# Minibinder variants against a Motilimonas DUF6892 domain-containing protein

The target was a DUF6892 domain-containing protein from Motilimonas.

Target sequence: MPTIELDKKLKYLVIEALSAKSAMQPQLNAIALKQYHREYHQDNSRYDYYDLIPEIAQQYDQVTIADDLYSKVRSLSAECCEVHFNMMPAWDGEGDDFSPESLLGLELLTQLETIEFVAFDNVHDQTPLLVLPNLKRISEHSGLQPKIIAALRAKGVKVS

Starting binder: KKRLDKLVNQTEKVISDKNSSKFKLKNYLKQLEYWLEYNPSIDEEEKKILKSLKDKLKEAIAKQ

Here is the predicted structure of the unmutated complex.
């Protein structure tokens, strides 16, 4: 069986983008959140304040994305990403806890038009951005290489 | 409730910091929503405090 492997942190952004789709709902509704969050919010919690909750992250890591869903992703954004908050209740959008380390598999998102609030500082090979046929805008970013910015703008992508 | 106090203090610091981004302010707003949703031991006075902080965050976001 073919398996498409995304970078783990890129996968979380894709899961968030697909979270309203009925095809994703059985897996996402099965993720156990309440027991871990109820404990996290107590003073005697076994979790430290800034911890990622590993039991929730392990469940997200097991989520599978059917091949036909990748073309339904039109936007990737870390803004108010519930997948991130479910795993890390004190996440504030800073640091690199959820910054992708690779863009391998990004080219599967053939209908992707916008990317927002994604840090590319940890991505060595940013060239998958250049093969996205419908990309229109990347905004609120960090860490894009100057050669990649120039190539994106030459293709008419707004980079801001 | 030391953990709740930490959240309140952190949120107040983020609101008062002129360098806080709209992104960071929105993320703190989401943290407060999770506290209100998942912490069954929050009493009515504590709920008032968190809701007041949410309003202050919304105001700070609007000023950006």
């Amino acid at each position: 069986m073919p398996t498409i492997e995304l970078d783990k942190k890129l996968k979380y952004l894709v899961i968030e983008a697909l979270s309203a789709k009925s095809a994703m709902q059985p897996q996402l509704n099965a993720i156990a959140l309440k027991q871990y969050h109820r404990e996290y919010h107590q003073d005697n919690s076994r979790y430290d304040y800034y911890d990622l909750i590993p039991e929730i992250a392990q469940q997200y890591d097991q989520v599978t994305i059917a091949d036909d869903l990748y073309s339904k992703v039109r936007s990737l954004s870390a803004e108010c990403c519930e997948v991130h908050f479910n795993m890390m209740p004190a996440w504030d959008g800073e640091g690199d806890d959820f910054s992708p380390e690779s863009l391998l598999g990004l080219e599967l998102l053939t209908q992707l038009e916008t990317i927002e609030f994604v840090a590319f500082d940890n991505v060595h090979d940013q060239t998958p951005l250049l093969v996205l046929p419908n990309l229109k805008r990347i905004s609120e970013h960090s860490g894009l290489q100057p050669k990649i910015i120039a190539a994106l703008r030459a293709k008419g992508v707004k980079v801001s | 409730k030391k953990r709740l106090d930490k959240l309140v203090n952190q949120t107040e610091k983020v609101i008062s910091d002129k360098n806080s981004s709209k992104f960071k302010l929105k993320n703190y707003l989401k943290q407060l929503e999770y506290w209100l949703e998942y912490n069954p031991s929050i009493d009515e006075e504590e709920k008032k405090i968190l809701k007041s902080l949410k309003d202050k965050l919304k105001e700070a976001i609007a000023k950006q």

Every structure and binding outcome described here was predicted by computation, and none was measured.

Variant 1. Checked in silico, K30->L looked like a downgrade from the template, the best design so far and at this point the starting binder. K30, on binder helix 2, had formed a salt bridge with target E82 while lying against F85. Leucine touched target F85 and C80 but gave up E82. Lysine probably suited the site because it offered both a carbon chain for the ring and a charge for the acid.

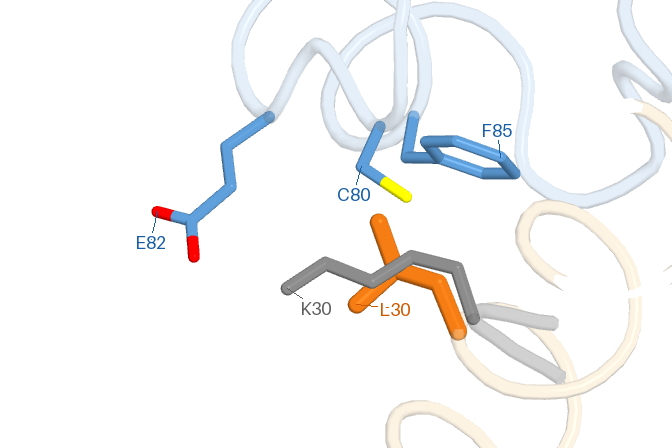
K30->L near target C80, E82 and F85, with the old side chain gray, the new one orange and target residues blue. Throughout, dashed lines are the polar contacts of just the one model drawn; the discussion ignores those that don't recur across predictions.

Variant 2. With W35->D/Y38->S in place, the binder was predicted to fall far short of the template. On helix 2, W35 had rested against target H41, and Y38 against target K34 and H37. Aspartate hardly reached H41, while serine kept H37 and hydrogen-bonded to H41 but lost K34. Removing aromatic surface was the likely cost, though neither mutation was tested alone.

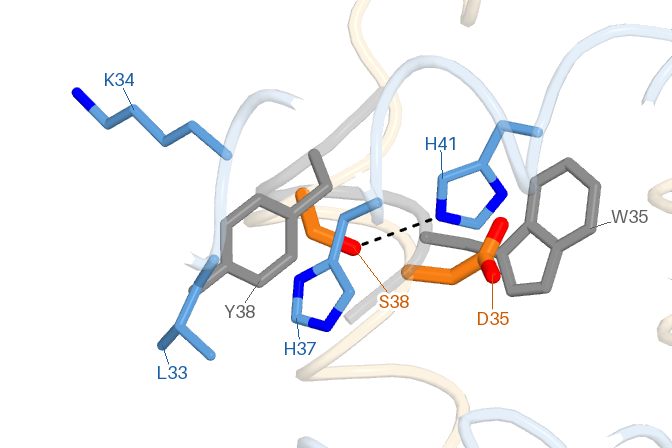
W35->D/Y38->S with target L33, K34, H37 and H41.

Variant 3. The thing to know about N39->I/P40->V was that it greatly weakened the predicted interaction. In the loop after helix 2, isoleucine still touched target H41 but could not reproduce asparagine's hydrogen bond to its backbone. Valine lost proline's faint contact with target R38. Binder Y34 also let go of target F85 and N86, suggesting that the disturbance spread into the helix.

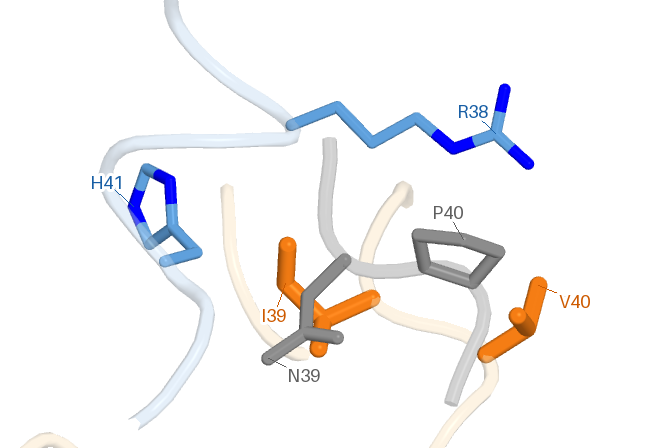
N39->I/P40->V with target R38 and H41.

Variant 4. For Y28->L, the direction of predicted binding was steeply downward. The helix 2 tyrosine had leaned on target D92, whereas leucine found no lasting partner. Binder K6 also lost target Y50, and binder F23 lost target A78 and W91. These changes did not clearly explain so large a drop.

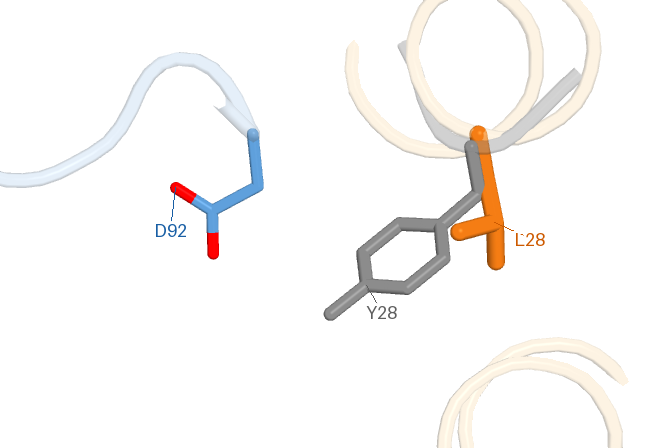
Y28->L with target D92.

Variant 5. P40->Y looked like a wash in silico. The loop proline had only grazed target R38, while tyrosine lay against it and made a hydrogen bond. Binder N39 and S41 also gained hydrogen bonds to target Q42. The additions brought no clear benefit, perhaps because such polar groups are equally well served by water, and the template kept its proline.

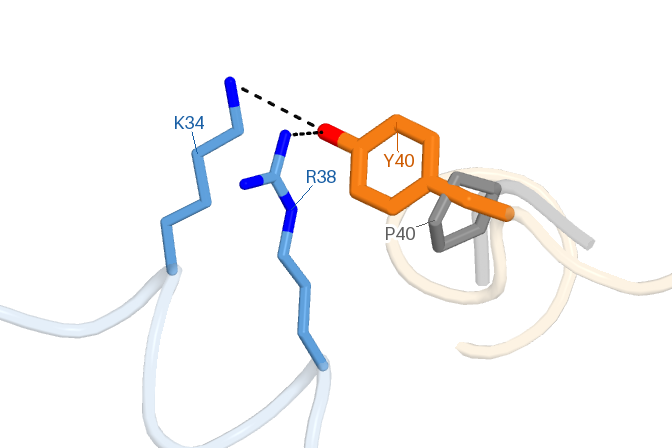
Binder P40->Y with target K34 and R38.

Variant 6. With L4->Y in place, the binder roughly matched the template in the predictions. L4, on helix 1, had been at the edge of contact with target D43, and tyrosine made no persistent contact. This side chain appeared to contribute little to the interface, and the mutation was not retained.

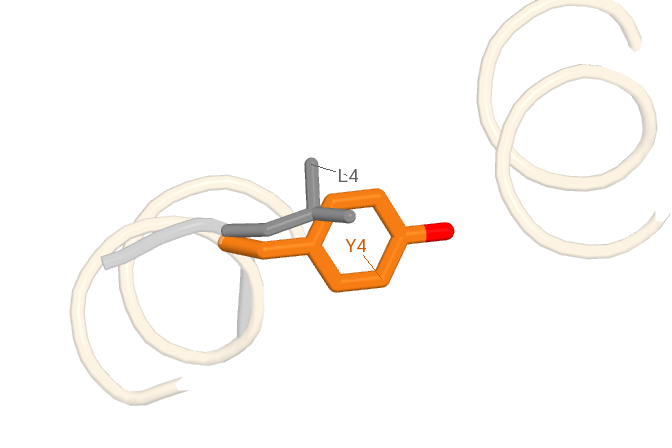
L4->Y, with no target residue near enough to be drawn.

Variant 7. The main point about F23->M/Q31->V was that it sharply weakened modelled binding. On helix 2, F23 had fitted among target A78, E79, W91, G93 and F117, of which methionine kept only F117. Q31 had touched target F85 and hydrogen-bonded to the backbone of A90 and W91, while valine merely touched A90. The missing ring, the missing amide or both could have been responsible.

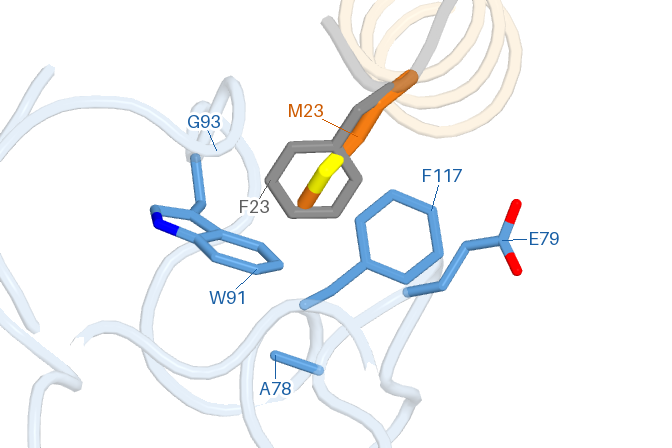
F23->M with target A78, E79, W91, G93 and F117.

Variant 8. In summary, K6->S/K30->W sent predicted binding far downward. K6, on helix 1, had lain against target Y49 and Y50, and K30 had paired with target E82. The variant could not be placed reliably on the target, so its contacts were unknown. Serine's short reach and tryptophan's uncharged bulk were both plausible causes.

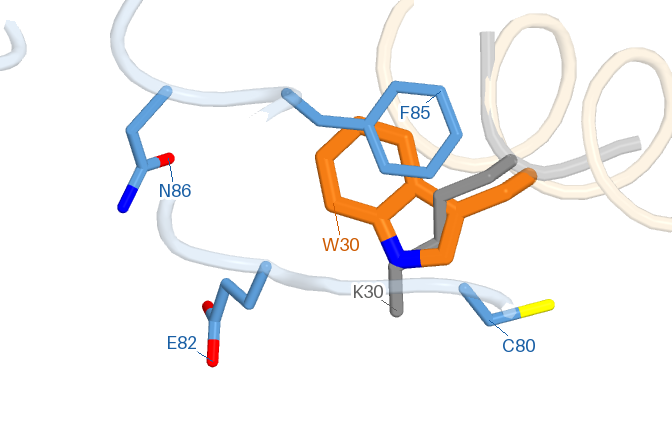
K30->W with target C80, E82, F85 and N86.

Variant 9. Checked computationally, K24->E/Y34->E looked like a major downgrade. On helix 2, the salt bridge from K24 to target E94 became a close approach of negative charges. Y34 had nestled against target H37, F85 and N86; glutamate hydrogen-bonded to H37 and touched F85 but lost the hydrogen bond to N86. Adding acids opposite an already acidic surface probably hurt, as may the loss of the ring.

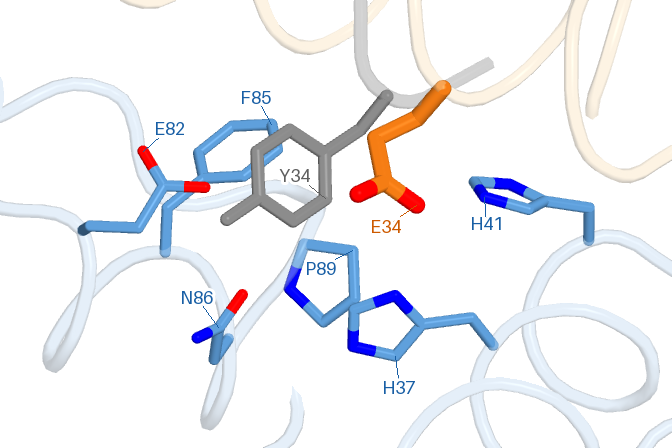
Y34->E with target H37, H41, E82, F85, N86 and P89.

Variant 10. Carrying K30->P/Y34->H, the binder was predicted to underperform the template. Proline kept contact with target F85 but lost the E82 salt bridge, and it may have strained helix 2. Histidine hydrogen-bonded to target H37 and H41 and touched P89, leaving F85 and N86. The new contacts apparently did not repay the combined losses.

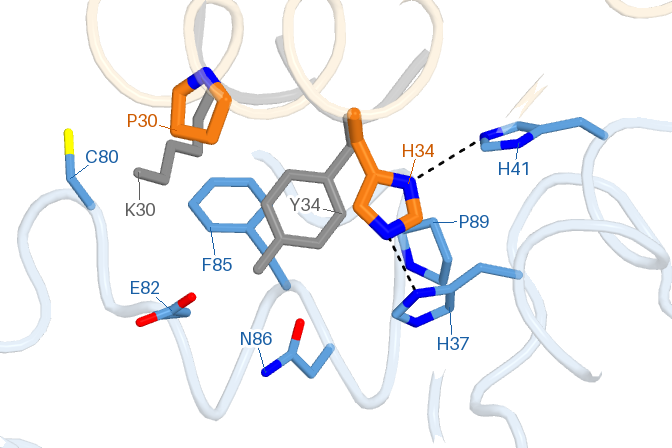
K30->P/Y34->H with target H37, H41, C80, E82, F85, N86 and P89.

Variant 11. The thing to know about Y34->N was that it weakened the computed interaction. Asparagine only brushed target H41, losing tyrosine's contacts with H37, F85 and N86. This single mutation suggested that polarity alone was insufficient here, and that the site favored a ring long enough to span those residues and carry a hydroxyl to N86.

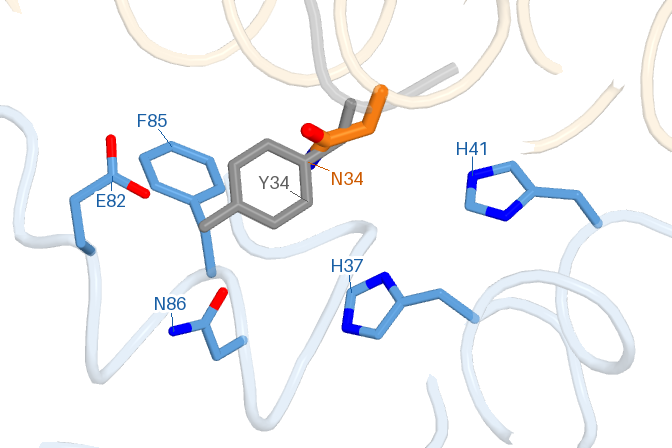
Y34->N with target H37, H41, E82, F85 and N86.

Variant 12. For N27->I, the direction of predicted binding was upward, and this variant became the template. On helix 2, isoleucine kept asparagine's contacts with target F85 and D92 but lost W91 and the hydrogen bond to the D92 backbone. Binder F23 also lost target A78 and W91, and binder Y28 lost target D92. The contacts alone did not explain the gain. A nonpolar side chain may have been easier to bury beside F85, and better suited to a helix than asparagine.

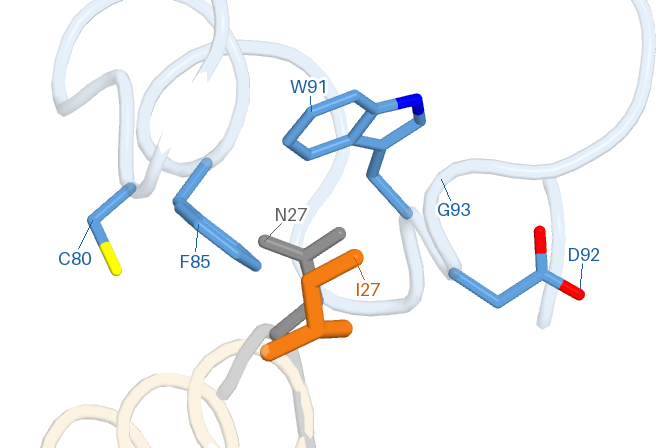
N27->I with target C80, F85, W91, D92 and G93.

Variant 13. In silico, K26->L/Q31->I looked like a severe downgrade from the new template. On helix 2, leucine lost K26's salt bridge to target E79 and scarcely reached E79 or C80. Isoleucine kept target A90 but lost F85 and the hydrogen bond to the W91 backbone. As in variant 7, a branched nonpolar residue at position 31 accompanied a large drop, but neither variant isolated it.

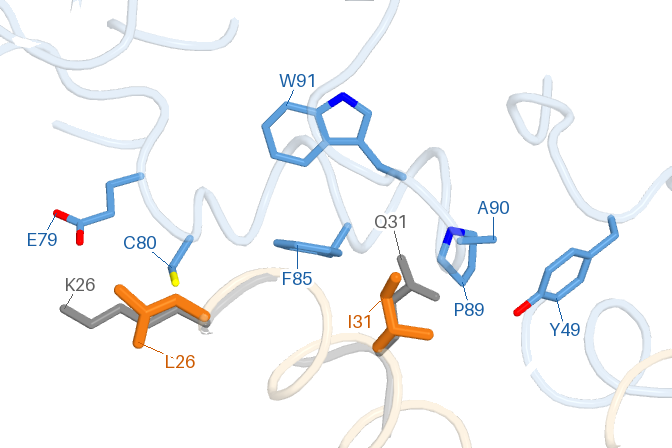
K26->L/Q31->I with target Y49, E79, C80, F85, P89, A90 and W91.

Variant 14. With R3->K/N39->S in place, the binder was predicted to outperform the template, and both mutations were carried forward. On helix 1, lysine preserved arginine's hydrogen bonds to the backbone of target Y40 and Y47, added another to the Q42 backbone and touched D48. Its compact charged tip may have fitted these carbonyls better. In the loop, serine kept the hydrogen bond to the target H41 backbone that isoleucine had lost in variant 3, and binder Y34 and Y38 gained contact with H41. The credit could not be assigned to either mutation alone.

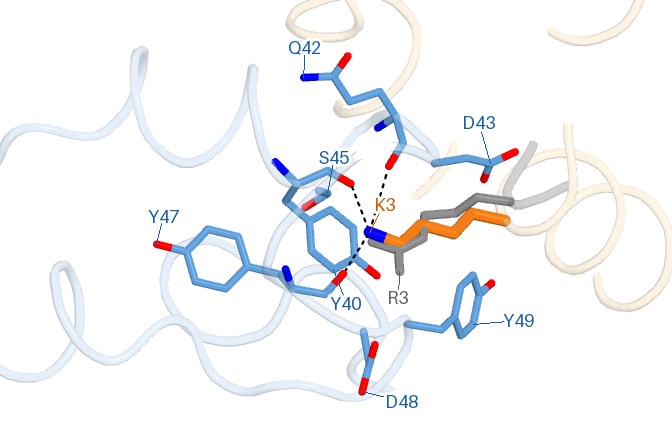
R3->K with target Y40, Q42, D43, S45, Y47, D48 and Y49.

Variant 15. The main point about F23->W was that it left the predicted interaction about the same. Tryptophan kept phenylalanine's contacts with target E79, G93 and F117, adding W91 and a hydrogen bond to the E79 backbone. The site seemed to accept a larger ring without rewarding it, so the template retained F23.

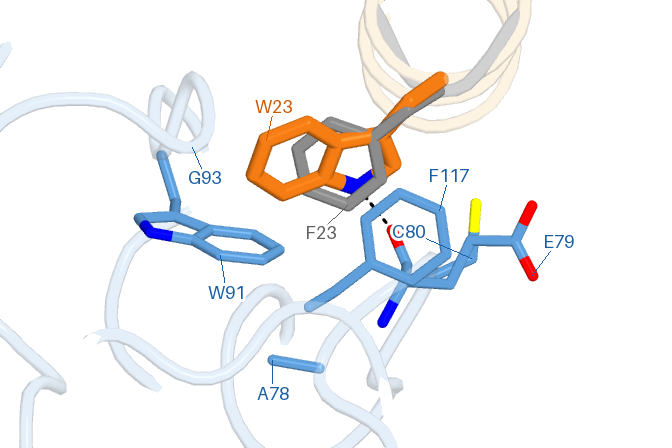
F23->W with target A78, E79, C80, W91, G93 and F117.

Variant 16. In summary, K6->L/L7->I moved predicted binding in no clear direction. On helix 1, leucine at position 6 kept target Y49 but lost Y50, while isoleucine at position 7 turned a marginal contact with Y49 into a firm one. The changes may have offset each other, and neither was kept.

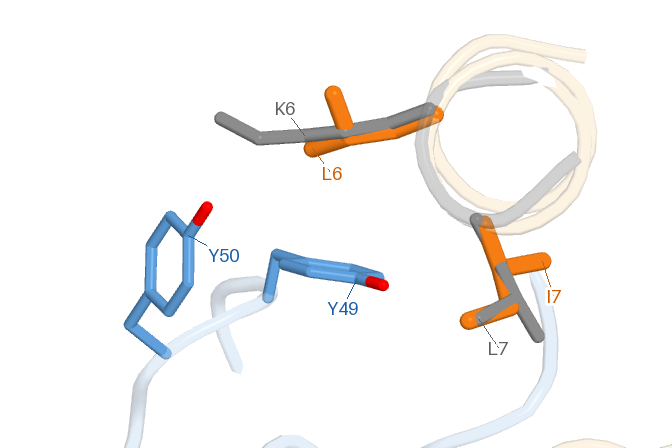
K6->L/L7->I with target Y49 and Y50.

The best design was variant 14, carrying R3->K/N27->I/N39->S. It was predicted to bind far better than the starting binder, and its interface was modelled with confidence.

Final binder: KKKLDKLVNQTEKVISDKNSSKFKLKIYLKQLEYWLEYSPSIDEEEKKILKSLKDKLKEAIAKQ

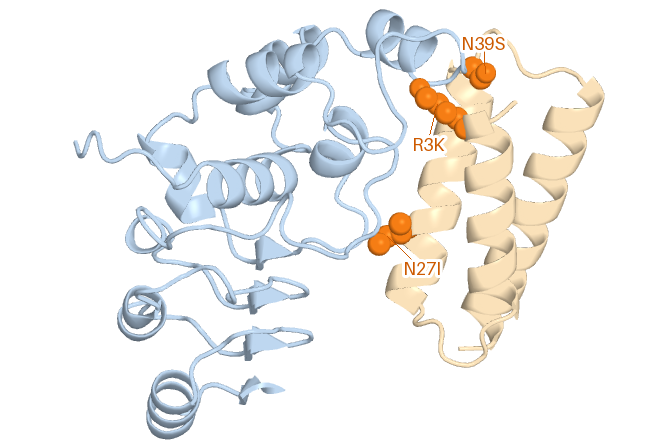
The whole final complex, with the target pale blue, the binder pale orange and the side chains changed by R3->K/N27->I/N39->S as orange spheres.

Overall, the predictions favored an interface carried mainly by binder helix 2. Lysines at positions 24, 26 and 30 paired with target E94, E79 and E82, respectively. Position 23 suited an aromatic ring near target F117, position 27 a nonpolar side chain against target F85, and position 31 a glutamine reaching the target W91 backbone. Binder Y34 spanned target H37, F85 and N86, while the rings of binder W35 and Y38 lay against target H41. Tyrosine was also preferred to leucine at position 28, for unclear reasons.

Outside that helix, the favored combination was lysine at binder position 3, bonding to the target backbone at Y40, Q42 and Y47, with a small hydrogen-bonding residue at position 39. Binder positions 4, 6, 7 and 40 tolerated some change without benefit. The predictions argued against removing or reversing the helix 2 positive charges, shrinking its aromatic residues, or placing branched nonpolar side chains at positions 31 and 39, although much of that evidence came from paired mutations.